Client: The target is a DinB family protein from an unclassified Deinococcus, and my binder is an 83-residue minibinder.

Target sequence: MTDTPQHALDGILDILREAVEGGQPGQGTAFLDGTNADGTGNHGLLATLDALSAEQASRDIHGATVAGQARHTAFHLEVVVRWEGGERGPFDWQGSFQPAQVTPEEWDALRTRVRAAYGGLVAFVGT

Starting binder: MDFENLSKEEISEFIDAILDFMGEKLDKLKEFFRELNEAAPLAKTDEELLEFALEFLKVREKRLAVAAEALRKIKKIAKKMKQ

Predicted complex (target, then binder):
Amino acid sequence: MTDTPQHALDGILDILREAVEGGQPGQGTAFLDGTNADGTGNHGLLATLDALSAEQASRDIHGATVAGQARHTAFHLEVVVRWEGGERGPFDWQGSFQPAQVTPEEWDALRTRVRAAYGGLVAFVGT
Amino acid sequence: MDFENLSKEEISEFIDAILDFMGEKLDKLKEFFRELNEAAPLAKTDEELLEFALEFLKVREKRLAVAAEALRKIKKIAKKMKQ
């Protein structure tokens, strides 16, 4: 047997880590969030959000904002854990994008929420 | 499904099927992500930069969702095996 539950979980966690935290410079990647040897090209979810001000995150891009998308992403990660905790909905997927605009303080809180949602999913693996 | 009555080989095959299905979905997202990575350095305006940031976030969320679904299924198997 080449695949165990723990071996599979470790591989999936690597995929999640790359998407959220980015790849390491010059290392192979499970996806394509790869990093060039000079450290360019790797941005992951968290670095992408950290590079933007609240004003930039609130700017309307064809009916969507970065803040709204980040909020939706946090909600999605939370729902995975809530589902495993027994919750079955209904989940307000469309409402999860709102509010689409944030103050600087709300942007800080939202980025913290994204980190917490990711941490909660990783912690779920350990239970 | 009743994991308590499955052989270790049958459990491994079920894990492999979950991972294969995940891999098929991720391969499609990988192609789109590659296109974004190739185009993003060409952005010149704040609006273009934010458009790429938004598209990267959307693809990352889809990737996270696919991986989280597989994770949930594998975790359930791991929990059953400990009982």

What is the site like?

Consultant: It is a largely helical surface, with a hydrophobic stretch including target Leu9, Ile12, Leu16 and Val20, a polar patch of Gln69, His72 and His76, and a loop bearing Phe31, Leu32 and Asp33. The binder's second helix makes most of the contacts, supported by its first. All structures here are computed, as is every verdict on whether binding rises, falls or holds; nothing is measured.

Client: What happens with the binder substitutions S12G and F33Y?

Consultant: This mutant scores about level with the start, which remains the incumbent, the best design so far and the base for each new mutant. Binder Tyr33 keeps phenylalanine's contacts with the target loop and adds a hydrogen bond to Asp33, without evident net benefit. Binder position 12 only grazes the target's N-terminus either way.

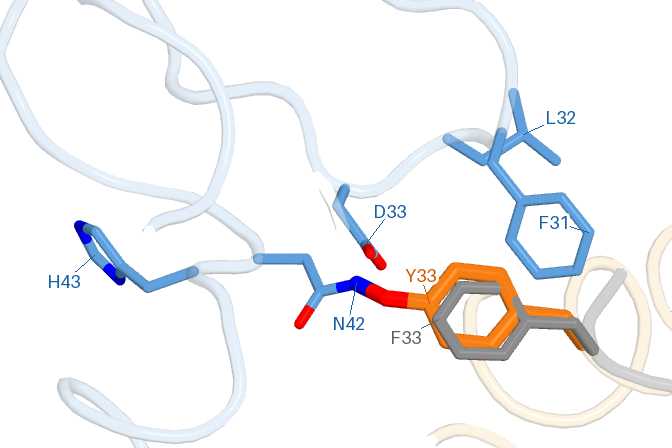
F33Y beside target Phe31, Leu32 and Asp33, with the old side chain gray, the new one orange and target residues blue. Here and below, any dashes link polar atoms that lie close in one sampled model; the description keeps to bonds found in a majority of the models.

Client: And L57E with A68N?

Consultant: It is predicted to bind far worse. Binder Leu57 nestles among target Leu45, Leu49, Val66 and Gln69, while binder Ala68 meets target Val80. The mutant cannot be placed reliably, so I can only infer that burying polar groups against these mostly greasy surfaces is costly.

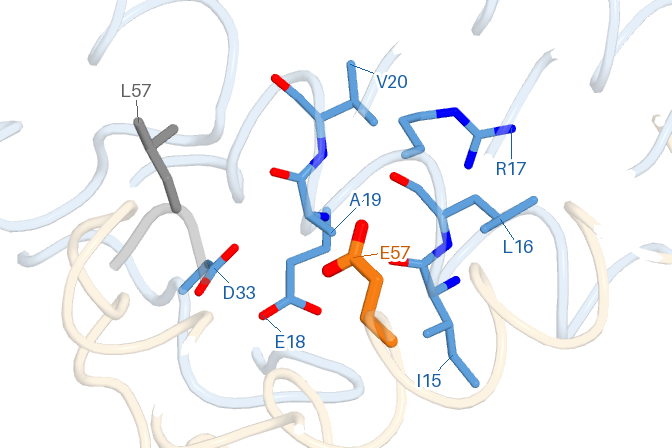
L57E, overlaid on the earlier design's pose, with target Leu16, Ala19, Val20 and Asp33.

Client: How about A65P and A70R?

Consultant: The pair scores far below the incumbent. Binder Ala65 and Ala70 just brush target His76 and Ile12, respectively, and no dependable mutant complex emerges. Proline may disrupt the second helix, since it cannot donate a backbone hydrogen bond, while arginine may crowd a hydrophobic surface.

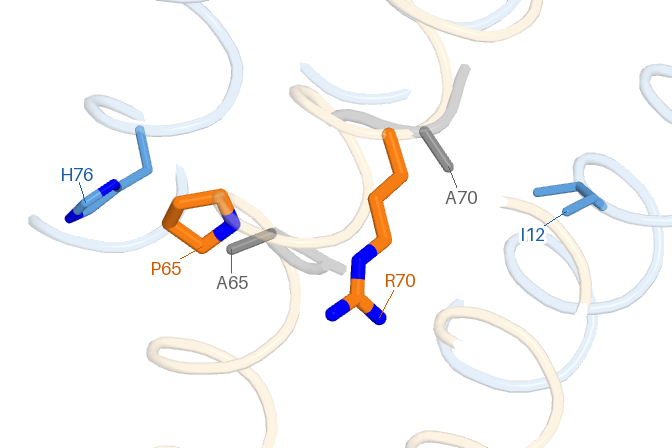
A65P and A70R with target Ile12 and His76.

Client: What do L71V and I74Y do?

Consultant: They are expected to reduce affinity sharply. Binder Leu71 reaches target Leu9, Ile12, Leu121 and Val125, whereas the shorter valine meets only Phe124 and Val125. Binder Tyr74 keeps isoleucine's neighbors, adds target Ile12 and hydrogen-bonds to the Pro5 backbone. Lost packing at binder position 71 may outweigh those gains, though the substitutions cannot be separated.

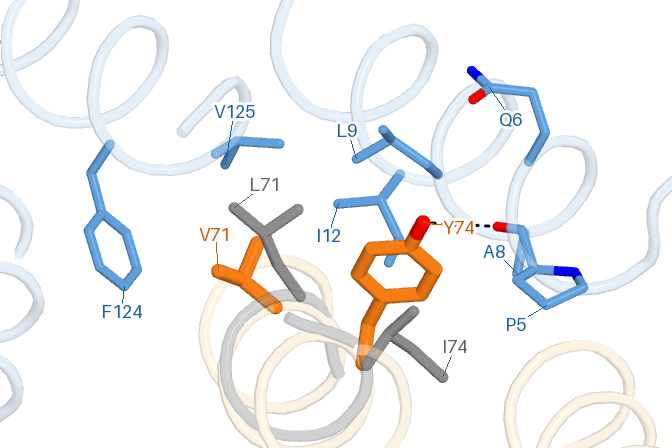
I74Y and L71V with target Pro5, Leu9, Ile12, Phe124 and Val125.

Client: What about L64F plus I74E?

Consultant: Predicted binding is far worse. Binder Leu64 fits among target Leu16, Ala19, Val20 and Leu77, and binder Ile74 covers target Pro5, Ala8 and Leu9. The mutant's placement is uncertain, but the ring may overfill one site while glutamate brings an unpartnered charge to the other.

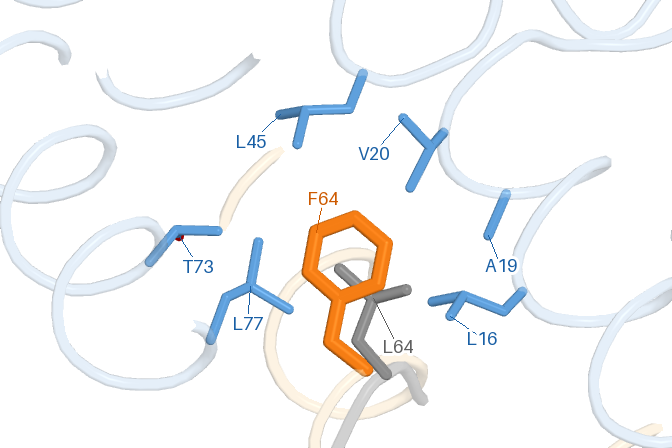
L64F with target Leu16, Ala19, Val20 and Leu77.

Client: And K58R with L71E?

Consultant: This mutant scores far below the incumbent and has no trustworthy bound structure. Arginine preserves the charge of binder Lys58, which lies against target Gln69. The likelier culprit is binder Glu71, which would put a carboxylate where leucine contacts target Leu9, Ile12 and Val125.

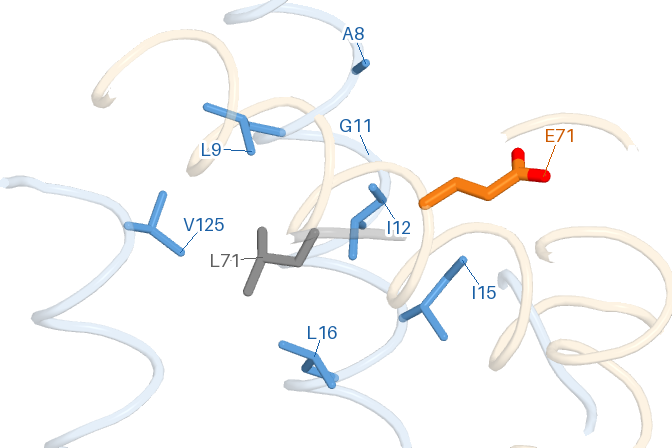
L71E, superimposed on the earlier design's pose, with target Leu9, Ile12 and Val125.

Client: How do K58H and A65Y fare?

Consultant: A large reduction in affinity is expected. Binder His58 nearly loses the contact lysine makes with target Gln69, and binder Leu54 also parts from that glutamine. Binder Tyr65 leans on target His76 more fully than alanine does. The contacts don't clearly explain so large a drop.

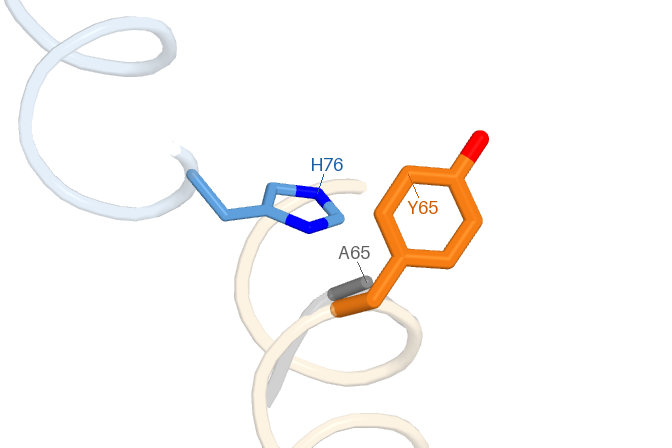
A65Y with target His76.

Client: What of L26V and A68H?

Consultant: Together they score far below the incumbent. Binder residue 26 trades target Ile15 for Phe31. Binder His68 keeps alanine's contact with target Val80, reaches Trp83 and hydrogen-bonds to Glu84. Meanwhile, binder Arg60 loses its salt bridge to target Asp33, suggesting that local gains come with a shifted fit elsewhere.

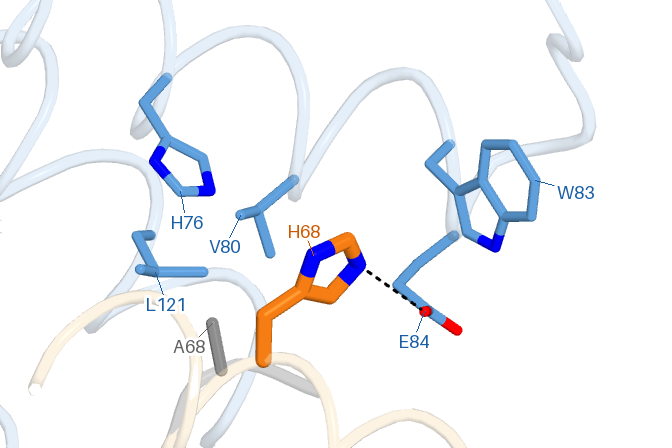
A68H with target Val80, Trp83 and Glu84.

Client: And S12I with K58M?

Consultant: It is predicted to bind far worse. Binder position 12 stays peripheral, and Met58 rests against target Gln69 as lysine does, so the local contacts explain little. Hydrogen bonds lost elsewhere, from binder Arg60 to target Thr48 and binder Glu61 to target Gln69, may contribute.

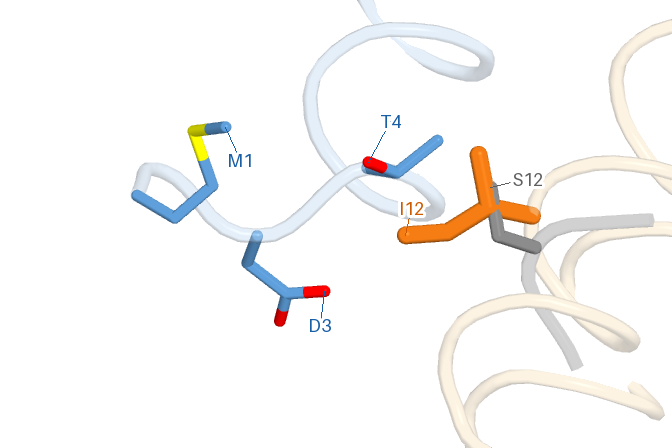
S12I with target Met1, Asp3 and Thr4.

Client: What if F33Y is paired with K58E?

Consultant: That scores below the incumbent. Binder Tyr33 adds hydrogen bonds to target Asp33 and the Leu32 backbone. Binder Glu58 still touches target Gln69, but binder Glu61 loses its bond there. Since F33Y is about neutral alongside S12G, suspicion falls on the charge reversal, perhaps through repulsion between the binder's neighboring glutamates.

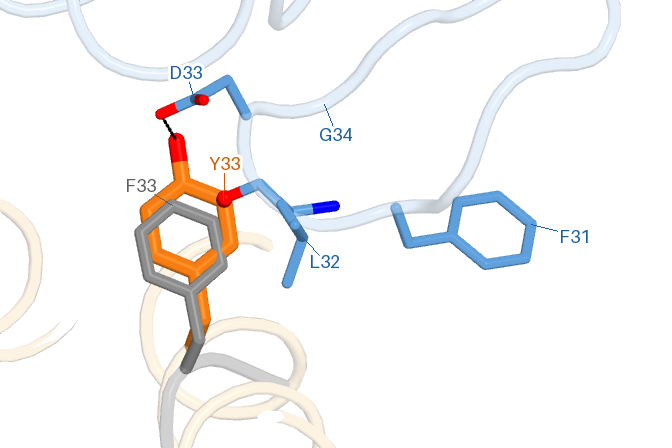
F33Y with target Phe31, Leu32, Asp33 and Gly34.

Client: How about L54G and A65E?

Consultant: They are expected to reduce affinity greatly, and the mutant finds no convincing position. Glycine removes the binder side chain that covers target Ile61, Val66 and Gln69, and it also tends to destabilize helices. What glutamate contributes in place of binder Ala65, near target His76, is unresolved.

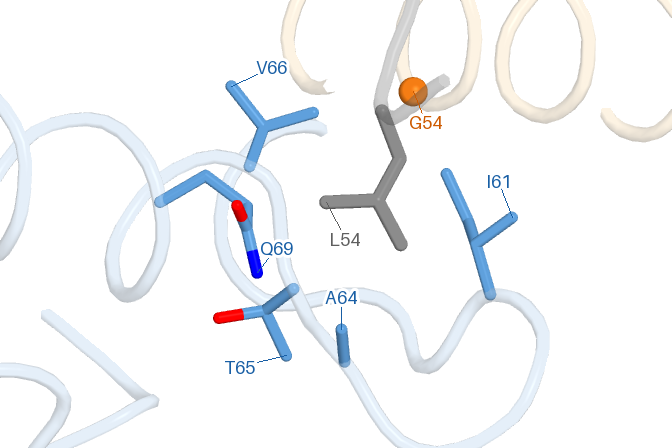
L54G with target Ile61, Val66 and Gln69.

Client: And L50K with K75N?

Consultant: This one scores far below the incumbent, with no reliable arrangement to inspect. Binder Leu50 lies against target Leu52, Gln56, Arg59 and Ile61, while binder Lys75 hydrogen-bonds to the backbone of target Val125 and Thr127. The new lysine may be repelled by target Arg59, and asparagine is probably too short to keep those bonds.

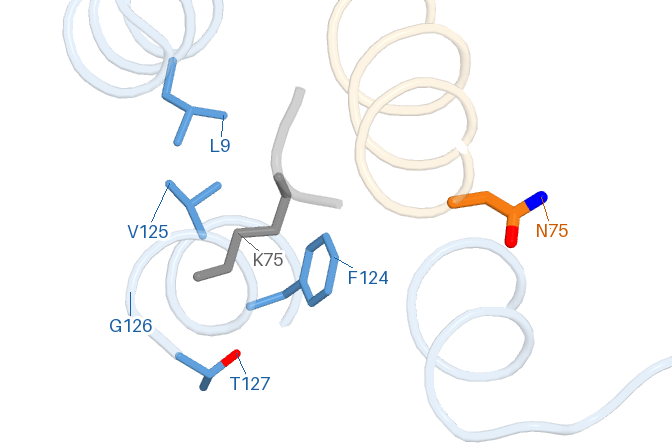
K75N, placed on the earlier design's pose, with target Leu9, Phe124, Val125 and Thr127.

Client: What about K75N with L71F?

Consultant: The mutant is predicted to bind worse. Binder Phe71 retains much of leucine's packing, losing target Leu121 and adding Val80, Glu84 and Phe124. Binder Asn75 abandons the target's C-terminus to bond with Glu84, and binder Glu61 loses hydrogen bonds to target Gln69 and His72. Either substitution could be responsible.

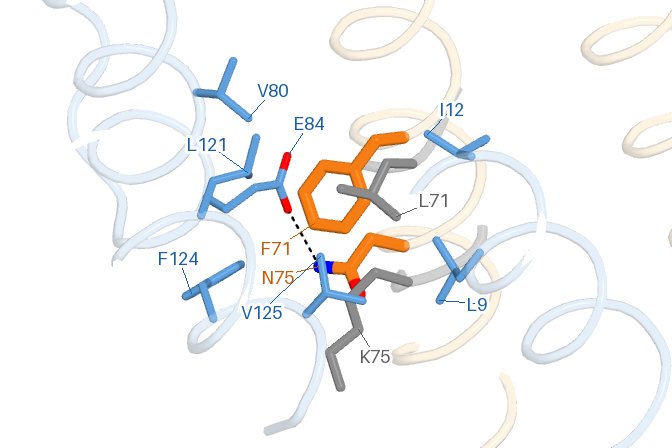
L71F and K75N with target Leu9, Ile12, Glu84, Phe124 and Val125.

Client: What do R63Q and L64I do?

Consultant: They are expected to enhance affinity, so both carry forward in a new incumbent. Binder Gln63 touches target Leu32, giving up arginine's contacts with Ala19 and Phe31 and its salt bridge to Asp33. Binder Ile64 stays against target Leu16, Val20 and Leu77. Its branching may suit that pocket, but the contacts don't establish a cause, and neither substitution earns the credit alone.

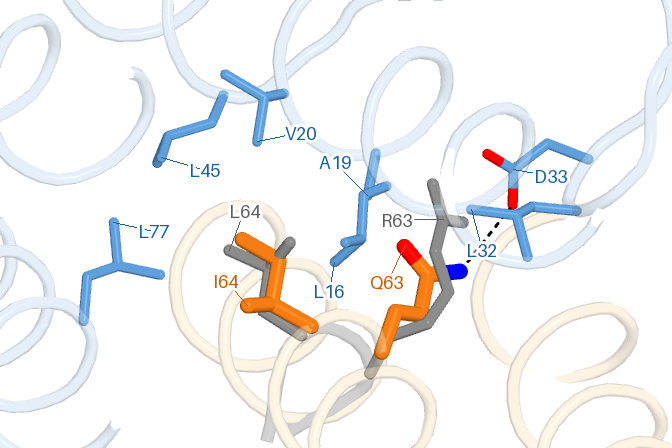
L64I and R63Q with target Leu16, Val20, Leu32, Asp33 and Leu77.

Client: On that background, how do E61Y and K75R fare?

Consultant: The mutant scores above the incumbent and replaces it. Binder Tyr61 gives up glutamate's hydrogen bonds to target Gln69 and Thr73, keeps those to His72 and His76, and lies against His72, Thr73 and His76. Binder Arg75 holds the target's C-terminal backbone, as lysine does, and adds a bond to the Thr127 side chain. Both plausibly help by combining packing with hydrogen bonding, though their shares are unknown.

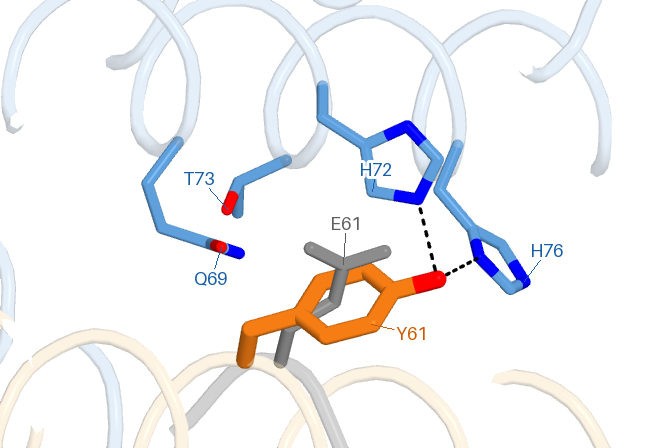
E61Y with target Gln69, His72, Thr73 and His76.

Client: And D16H with L26W?

Consultant: Binding is predicted to be far worse than the new incumbent's. Binder Asp16 has no consistent target partner, whereas binder Leu26 contacts target Ile15 and Leu32. Tryptophan may be too bulky there, although without a credible mutant complex that remains a guess.

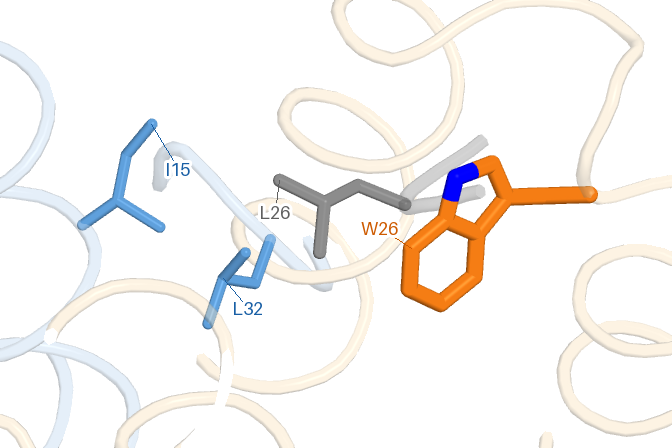
L26W, overlaid on the earlier design's pose, with target Ile15 and Leu32.

Client: How about L57T and A67Y?

Consultant: They score below the incumbent. Binder Thr57 touches target Gln69 but loses leucine's contacts with Thr48, Leu49 and Val66. Binder Tyr67 spreads over target Ile12, Ile15, Leu16 and Ala19, a surface alanine scarcely reaches. That apparently fails to offset the losses, which include the hydrogen bond from binder Glu51 to target His62.

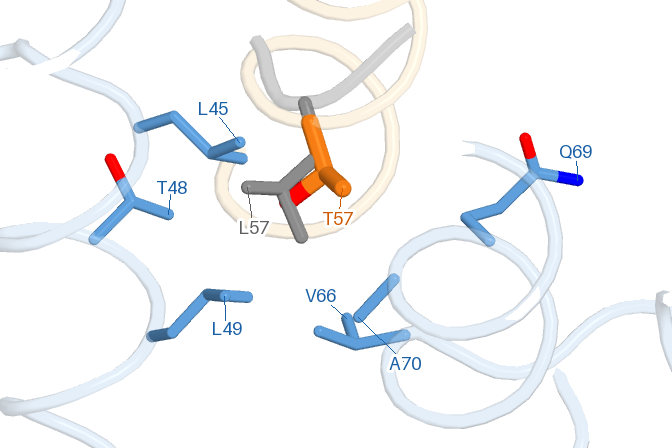
L57T with target Thr48, Leu49, Val66 and Gln69.

Client: Which design is best overall?

Consultant: The one carrying R63Q, L64I, E61Y and K75R. It is predicted to bind better than the start, and its interface is modelled with confidence.

Final sequence: MDFENLSKEEISEFIDAILDFMGEKLDKLKEFFRELNEAAPLAKTDEELLEFALEFLKVRYKQIAVAAEALRKIRKIAKKMKQ

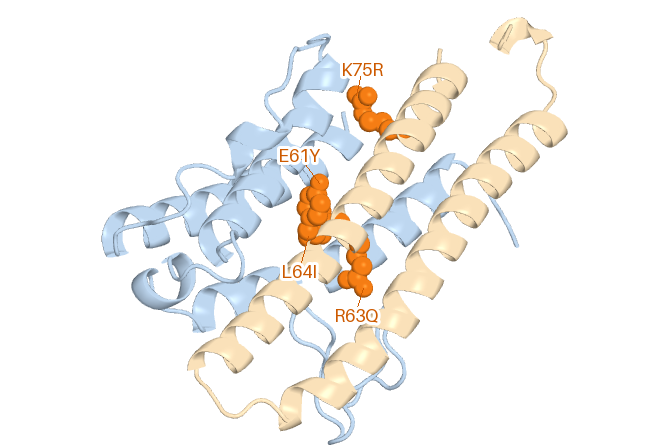
The whole final complex, with the target pale blue, the binder pale orange, and the E61Y, R63Q, L64I and K75R side chains as orange spheres.

Client: So what does this target want from a binder?

Consultant: The predictions favor an unbroken helix with medium-sized aliphatic side chains along one face: binder Leu50, Leu54, Leu57, Ile64, Leu71 and Ile74, supported by Leu19 and Leu26 from the other helix. Around that core they favor side chains that both pack and make polar bonds: binder Tyr61 at target His72 and His76, binder Arg75 at the target's C-terminus, and binder Arg60 and Gln63 at target Asp33, which both bond to in the final model.

They also favor leaving binder Lys58 alone and keeping positions 65, 67, 68 and 70 small. They argue against charging, shortening or enlarging the aliphatic anchors, shortening residue 75, or putting proline or glycine in the second helix. Because substitutions come in pairs, these preferences for single positions are inferences. Overall, the predictions favor preserving the existing hydrophobic fit over adding contacts at its expense.